Student: The target is a four-helix bundle protein from the Bacteroidota/Chlorobiota group, possibly one domain of a larger chain, and the starting design is an 84-residue minibinder.

Target: MSDLRDRTKRFALNVVHFCKTLPDTAECRVIRDQLLRSATSVGANYRAACHARSRKDFIAKLALVEEEADESQFWLELLDELDIGASDAGTELRNEAHQLASMIVASKKTARKNR

Starting design: MEFSDLSDEEQREVFREKVRRYLENGDEKSASSFAASALASFSDEQYDAVIEVLEEFIELAESRGLEEAALALENIREILESLQ

Predicted complex (target, then binder):
Amino acid sequence: MSDLRDRTKRFALNVVHFCKTLPDTAECRVIRDQLLRSATSVGANYRAACHARSRKDFIAKLALVEEEADESQFWLELLDELDIGASDAGTELRNEAHQLASMIVASKKTARKNR
Amino acid sequence: MEFSDLSDEEQREVFREKVRRYLENGDEKSASSFAASALASFSDEQYDAVIEVLEEFIELAESRGLEEAALALENIREILESLQ
């Protein structure tokens, strides 16, 4: 739990750093804003899951975390396909978003089994 | 004019006005989404001032029972603190 809390915060932090380096063009602003929203929502929803008052609520919040990690991966993939942003940083962020989503899937499975 | 084109003081004024309005309307998603999208636009020099604004809005969200907004804004504050 606390390990994922730190990782989701670090992911958002690294996304902010990455987004500060992006060109200030109209199309880039749209993608940047969406990525910033989804990446910070990963952490926000994980914190909400930590405050869940039932297993059902916990699982629902984790589903939101997974959705936001997948969306972050999508925006990062779009930037990569457009050759926008530093290639190595974008690749690291895409990999981290994927790993976070995988860890959330595992956490949901564990929560469901402990019914 | 884009938010990123504003001066530091103008950014804080717009940030305060828009987030307050969203929270007063109970629009938790718009409040957190705008606050998140603004993160890349703030200069390093104003992080402390923006953190103070966020603390004000966390209290406002809590007083109105807007739990999801409060947690999201706390998360954004922690990100800014880590950027320092």

What is the site like?

Tutor: It is a helical surface where the target's Leu13, Val16, Ala44 and Ala48 lie among charged residues such as Lys20, Arg29, Arg37 and Arg47. The binder meets it mainly with its second and fourth helices. All structures and binding effects here are computed estimates that experiments would have to confirm.

Student: The first trial makes Glu68Phe and Ser82Tyr, both in the binder's fourth helix. What happens?

Tutor: Predicted affinity decreases sharply. Phe68 touches the target's Ala44 but gives up the glutamate's salt bridge to Lys61. Tyr82 keeps serine's contact with the target's Leu13 and reaches Lys9, while binder Ile79 loses Leu13. Either replacement could be responsible, and the starting design remains the running best.

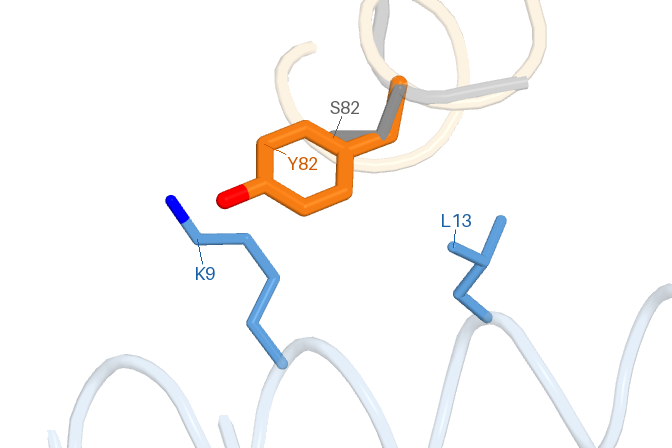
Ser82Tyr beside the target's Lys9 and Leu13, with the old side chain gray, the new one orange and target residues blue. These views use one predicted model apiece and draw its polar contacts as dashes; only those that persist from model to model count as bonds in the text.

Student: What about Ser32Ala with Ala36Gly, in the second helix?

Tutor: The modelled interface improves, and both are carried forward. Position 32 has no lasting target contact either way. Ala36 rests against the target's Thr40, whereas glycine only grazes Thr40 and Leu36. Binder Ala40 gains contact with that leucine and a backbone hydrogen bond to Lys20. Removing a methyl group may let the helix settle better, though alanine's helix preference at 32 could also contribute.

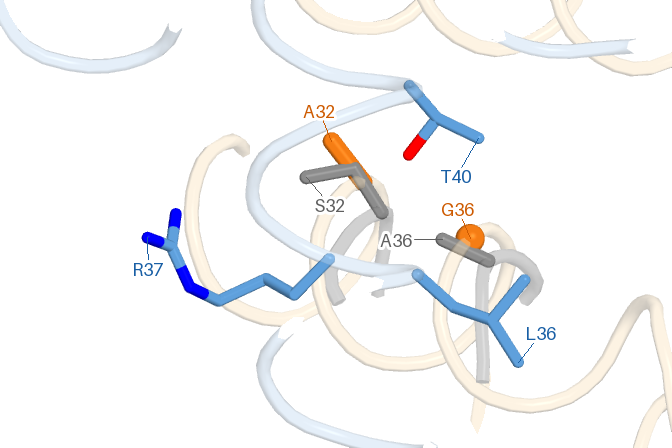
Ala36Gly and Ser32Ala, with the target's Leu36, Arg37 and Thr40.

Student: How do Ser37Ala in that helix and Phe42Glu in the following loop fare?

Tutor: They rank far lower than the running best, with no reliable binding arrangement predicted. Before the change, Ser37 touches the target's Asp33, and the backbone of Phe42 hydrogen-bonds to Lys20. Losing the hydroxyl or the ring might unsettle this stretch, but the pair cannot tell us which.

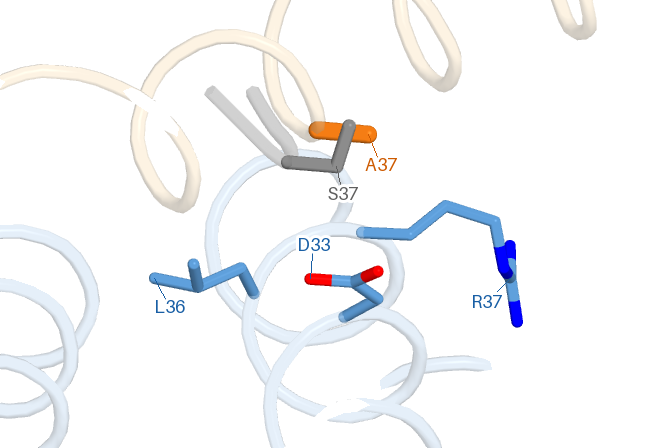
Ser37Ala near the target's Asp33, Leu36 and Arg37.

Student: And Leu39Phe alone, in the second helix?

Tutor: It is expected to be a much weaker binder. Leu39 sits against the target's Val16, and with phenylalanine the complex has no dependable placement. Both are hydrophobic, so I suspect the larger, rigid ring does not fit.

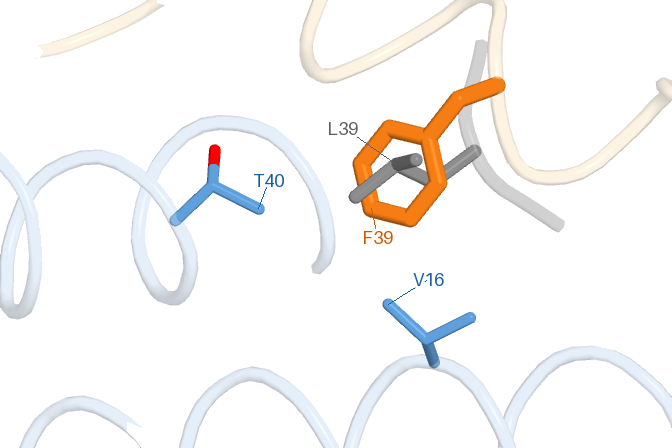
Leu39Phe with the target's Val16 and Thr40.

Student: What does Leu83Phe do, near the end of the fourth helix?

Tutor: Predicted affinity decreases. The ring meets the target's Leu13, Val16 and His17, just as leucine does, so the contacts alone do not explain the drop. Leucine stays.

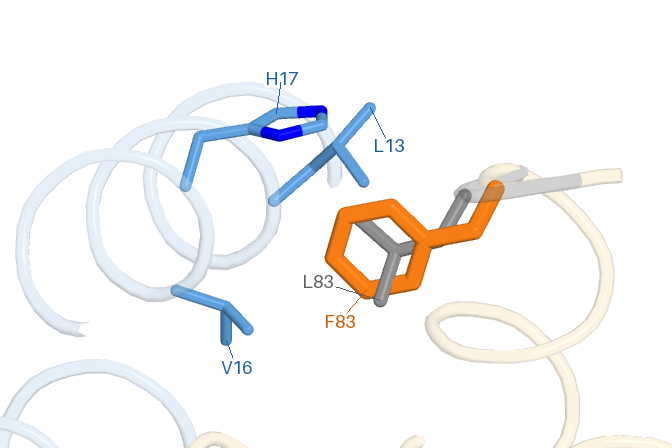
Leu83Phe against the target's Leu13, Val16 and His17.

Student: Next come Asp5Tyr, in the opening loop, and Ala40Ile, in the second helix.

Tutor: The modelled interface deteriorates greatly. Tyr5 gives up aspartate's salt bridge to the target's Arg29 and finds no stable partner. Ile40 touches the target's Cys19, Lys20 and Leu36, but the backbone hydrogen bonds from binder positions 40 and 42 to Lys20 disappear. Lost charge pairing and added bulk are both plausible causes.

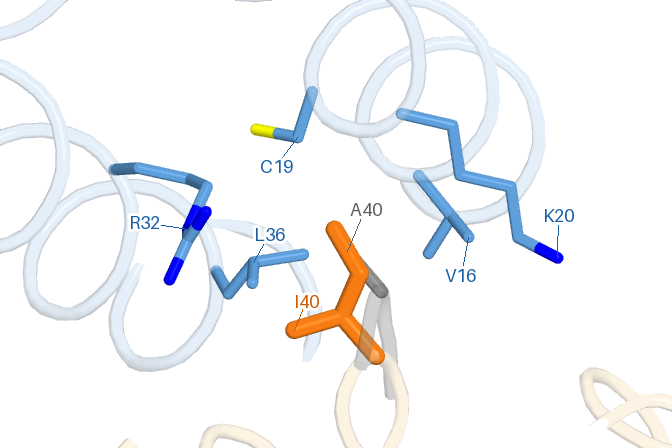
Ala40Ile among the target's Val16, Cys19, Lys20, Arg32 and Leu36.

Student: How does Ser33Asp, also in the second helix, compare?

Tutor: It ranks higher and becomes the running best. Serine already lies against the target's Arg37, and aspartate keeps that contact while adding a salt bridge. Pairing opposite charges probably explains the gain, even though binder Lys29 now sits near the same arginine.

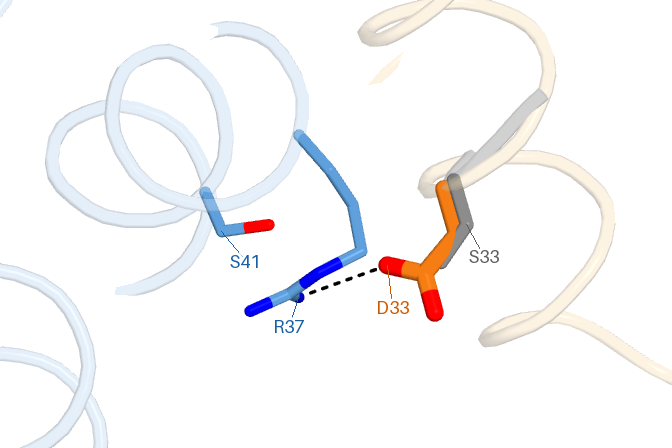
Ser33Asp with the target's Arg37 and Ser41.

Student: Suppose Ala40Ser is combined with Glu78Pro in the fourth helix?

Tutor: Predicted affinity decreases steeply, and no convincing bound position emerges. In the running best, Ala40 contacts the target's Leu36, and Glu78 pairs with Lys9 and Arg47. Proline removes that charge and tends to break helices, while serine puts a polar group beside a leucine. Either could hurt.

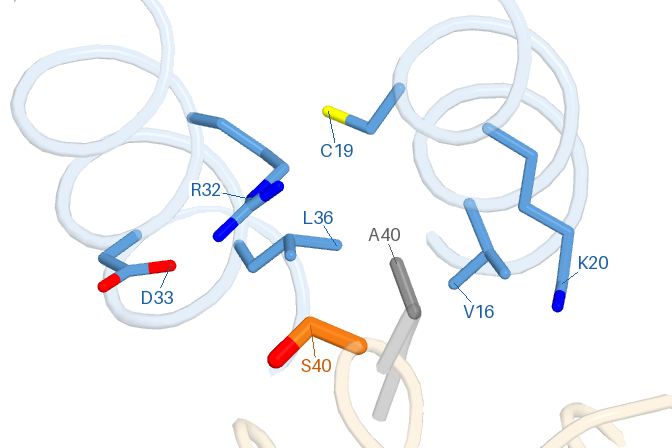
Ala40Ser, overlaid on the earlier design's pose, with the target's Val16, Lys20 and Leu36 among its neighbors.

Student: What comes of Asp33Glu together with Tyr47Asp in the third helix?

Tutor: This variant ranks far lower, and its placement is uncertain. Glutamate retains the charge that pairs binder position 33 with the target's Arg37, but is longer. Aspartate at 47 removes the tyrosine that hydrogen-bonds to the target's Lys20, and may be too short to substitute. Their effects cannot be separated.

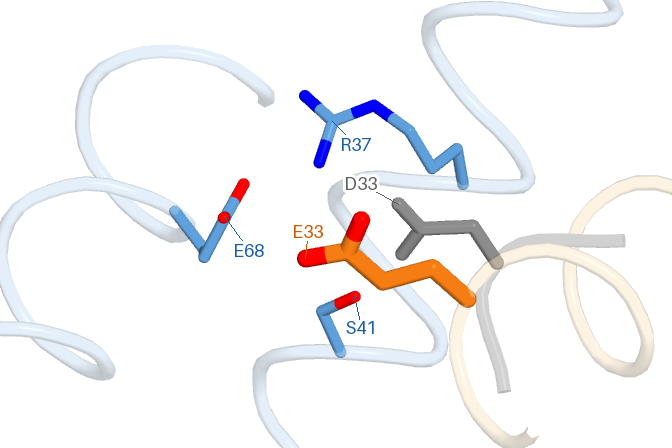
Asp33Glu near the target's Arg37, Ser41 and Glu68.

Student: What about Ala40Tyr by itself?

Tutor: A much weaker binder is expected. Tyrosine extends beyond alanine's contact with the target's Leu36 to Cys19, Lys20 and Arg32, yet binder Phe42 loses its backbone hydrogen bond to Lys20. That also happens in the isoleucine variant, suggesting that bulk here displaces the adjoining loop.

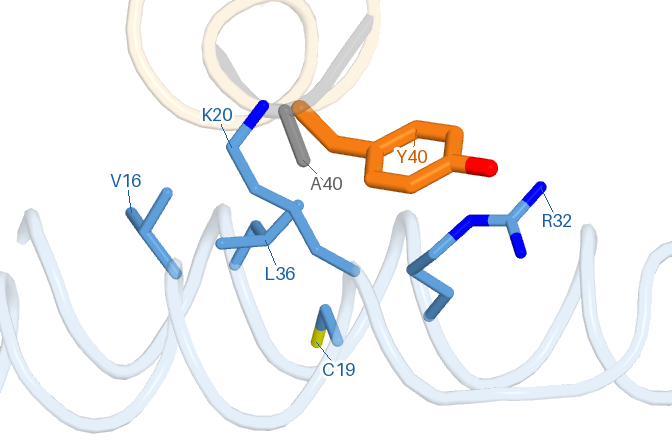
Ala40Tyr among the target's Val16, Cys19, Lys20, Arg32 and Leu36.

Student: And Glu78Asp?

Tutor: Predicted affinity is essentially unchanged, so the running best keeps glutamate. The shorter acid holds the salt bridge to the target's Arg47 and loses the one to Lys9, which suggests that the Lys9 pairing adds little.

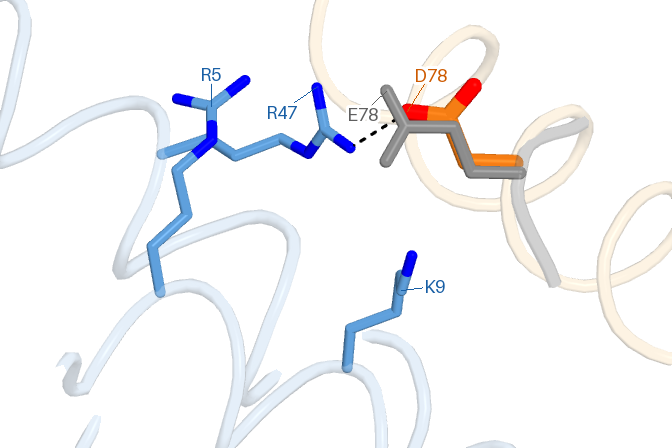
Glu78Asp with the target's Arg5, Lys9 and Arg47.

Student: How does Ala40Asp turn out?

Tutor: The modelled interface deteriorates severely. Aspartate keeps contact with the target's Leu36, touches Cys19, pairs with Arg32 and makes a backbone hydrogen bond to Lys20. However, binder Tyr47 loses its own bond to Lys20. A new salt bridge may not repay the cost of fitting a larger, charged group where alanine sits.

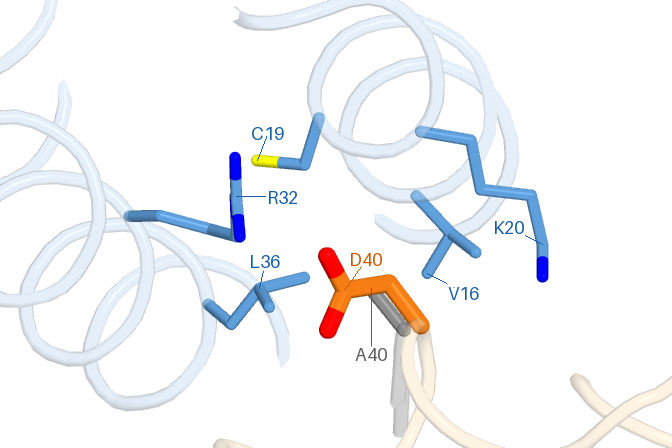
Ala40Asp among the target's Val16, Cys19, Lys20, Arg32 and Leu36.

Student: What does the loop replacement Phe42Gln do?

Tutor: It ranks far lower, with no trustworthy model of the complex. Phe42 bonds to the target's Lys20 through its backbone, which glutamine also has, so that contact does not explain it. The ring may support the binder's own structure, which would also fit the result with glutamate here.

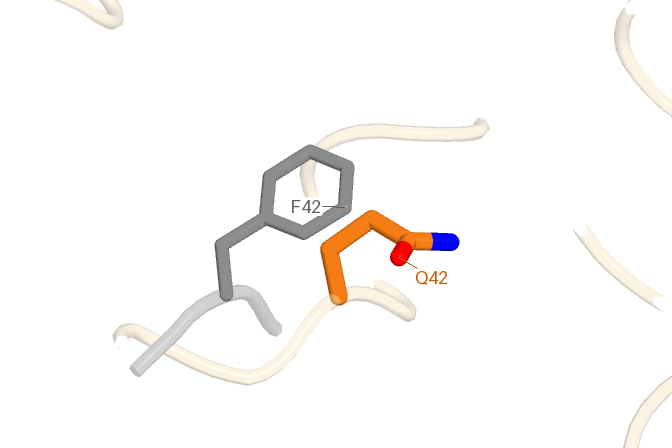
Phe42Gln, with no target residue close enough to be drawn.

Student: Now take Glu2Asp in the opening loop and Asn75Leu in the fourth helix.

Tutor: Predicted affinity increases, and this becomes the running best. Asp2 forms a salt bridge with the target's Arg29, which Glu2 only brushes. Leu75 gives up asparagine's hydrogen bond to the target's Thr40 backbone, keeps Gly43, Ala44 and Arg47, and adds Lys9. Those small residues and the carbon stems of the charged ones plausibly suit leucine. Binder Ser4 also gains a hydrogen bond to Arg32, and binder Asp44 a salt bridge to Lys20. Neither replacement can take sole credit.

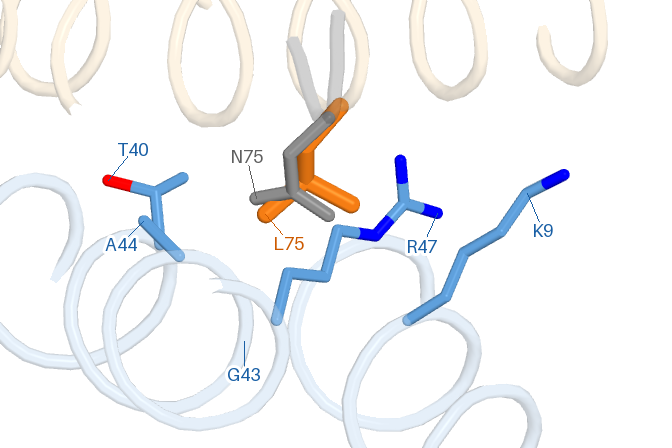
Asn75Leu with the target's Lys9, Thr40, Gly43, Ala44 and Arg47.

Student: What happens with Leu75Tyr and, a helical turn along, Ile79Thr?

Tutor: The design is expected to be a far weaker binder. Tyr75 reaches the target's Ala12 and Thr40 but leaves Arg47, as does binder Leu71. Thr79 still touches the target's Leu13, with less hydrophobic surface than isoleucine. The ring may shift the helix, or the added polarity may be costly.

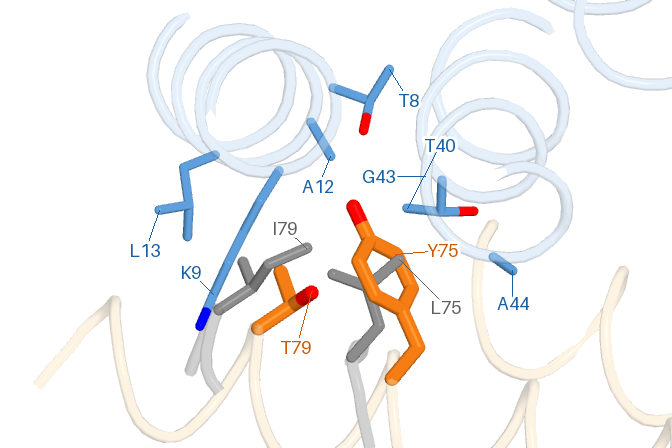
Leu75Tyr and Ile79Thr, with target residues including Lys9, Ala12, Leu13, Thr40 and Ala44.

Student: And Leu75Ile with Ile79Val?

Tutor: The modelled interface deteriorates markedly. Ile75 keeps the target's Ala44 and Arg47 but misses Lys9 and Gly43, while Val79 keeps Leu13 and adds Val16. Both positions stay hydrophobic, so shape seems to matter, whether the earlier branching at 75 or the smaller size at 79.

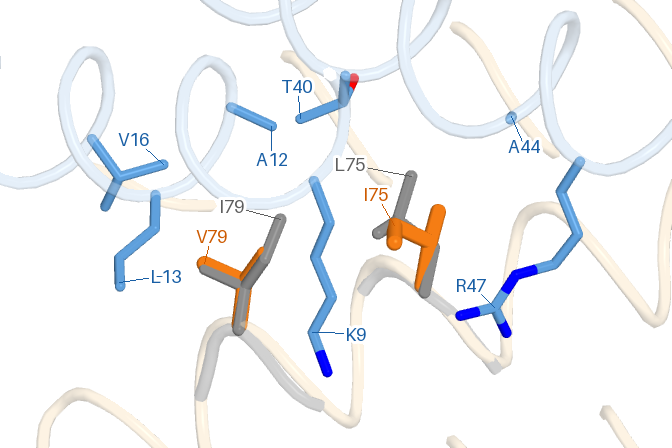
Leu75Ile and Ile79Val, with target residues including Lys9, Leu13, Val16, Ala44 and Arg47.

Student: How about Gly36Leu in the second helix with Ser82Ile in the fourth?

Tutor: Predicted affinity decreases greatly, and the binder has no well-defined position. Gly36 skims the target's Leu36, Arg37 and Thr40, so there may be no room for leucine. Isoleucine could also crowd the target's Leu13, which Ser82 touches. The pairing leaves the cause open.

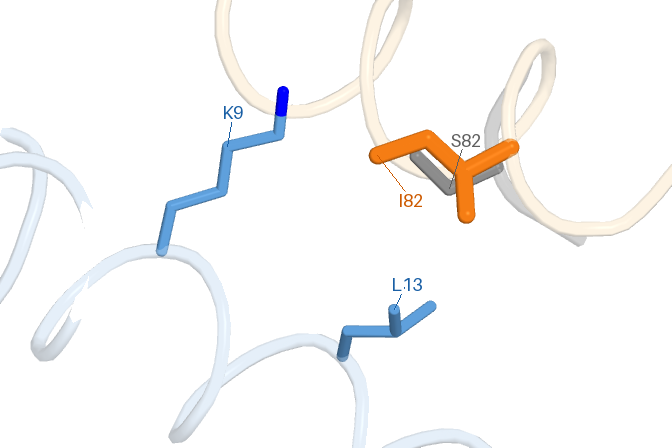
Ser82Ile, overlaid on the earlier design's pose, beside the target's Lys9 and Leu13.

Student: What does Leu75Ala do alone?

Tutor: It ranks lower. Alanine retains only the target's Ala44, losing Lys9, Gly43 and Arg47, and the binder's Ser4 and Asp44 lose their bonds to Arg32 and Lys20. This single replacement suggests that leucine's reach helps seat the binder.

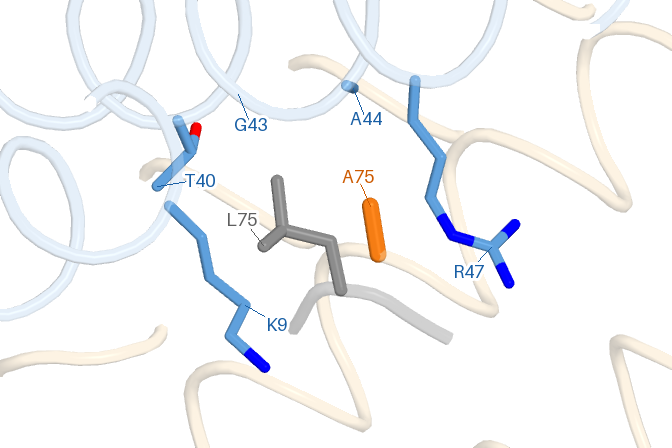
Leu75Ala with the target's Lys9, Thr40, Gly43, Ala44 and Arg47.

Student: Which design is best overall?

Tutor: The one carrying Glu2Asp, Ser32Ala, Ser33Asp, Ala36Gly and Asn75Leu. It ranks far higher than the starting design, and its interface is modelled with confidence.

Final design: MDFSDLSDEEQREVFREKVRRYLENGDEKSAADFAGSALASFSDEQYDAVIEVLEEFIELAESRGLEEAALALELIREILESLQ

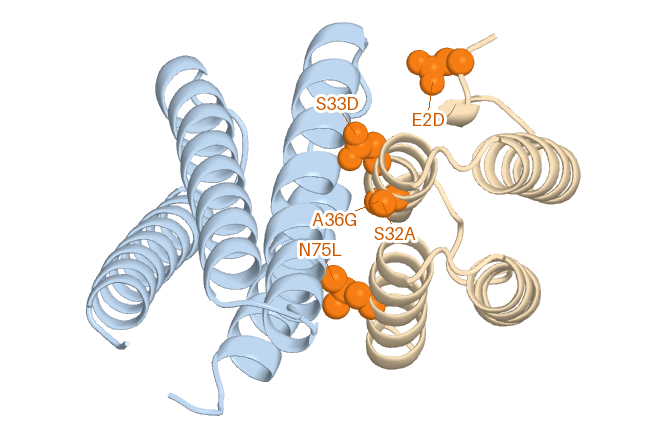
The whole final complex, with the target pale blue, the binder pale orange and side chains that differ from the start as orange spheres.

Student: So what does this target want from a binder?

Tutor: The predictions favor a close-fitting aliphatic surface bordered by acids. Binder Leu39, Ile79 and Leu83 cover the target's Leu13 and Val16, while Leu71 and Leu75 lie along the stretch from Gly43 to His51. Among the acids, binder Asp33 opposite Arg37 has the clearest support. Binder Asp2 and Asp5 pair with Arg29, Asp44 with Lys20, and Glu68 with Lys61, while either acid serves at 78 opposite Arg47.

They also favor keeping binder Phe42, Tyr47 and alanine at 40. Small residues at 36 and 82 look preferable, though that evidence comes only from paired replacements. They disfavor rings in place of Leu39 or Leu83, bulk or charge at 40, and shrinking Leu75 to alanine, even when a replacement brings new contacts.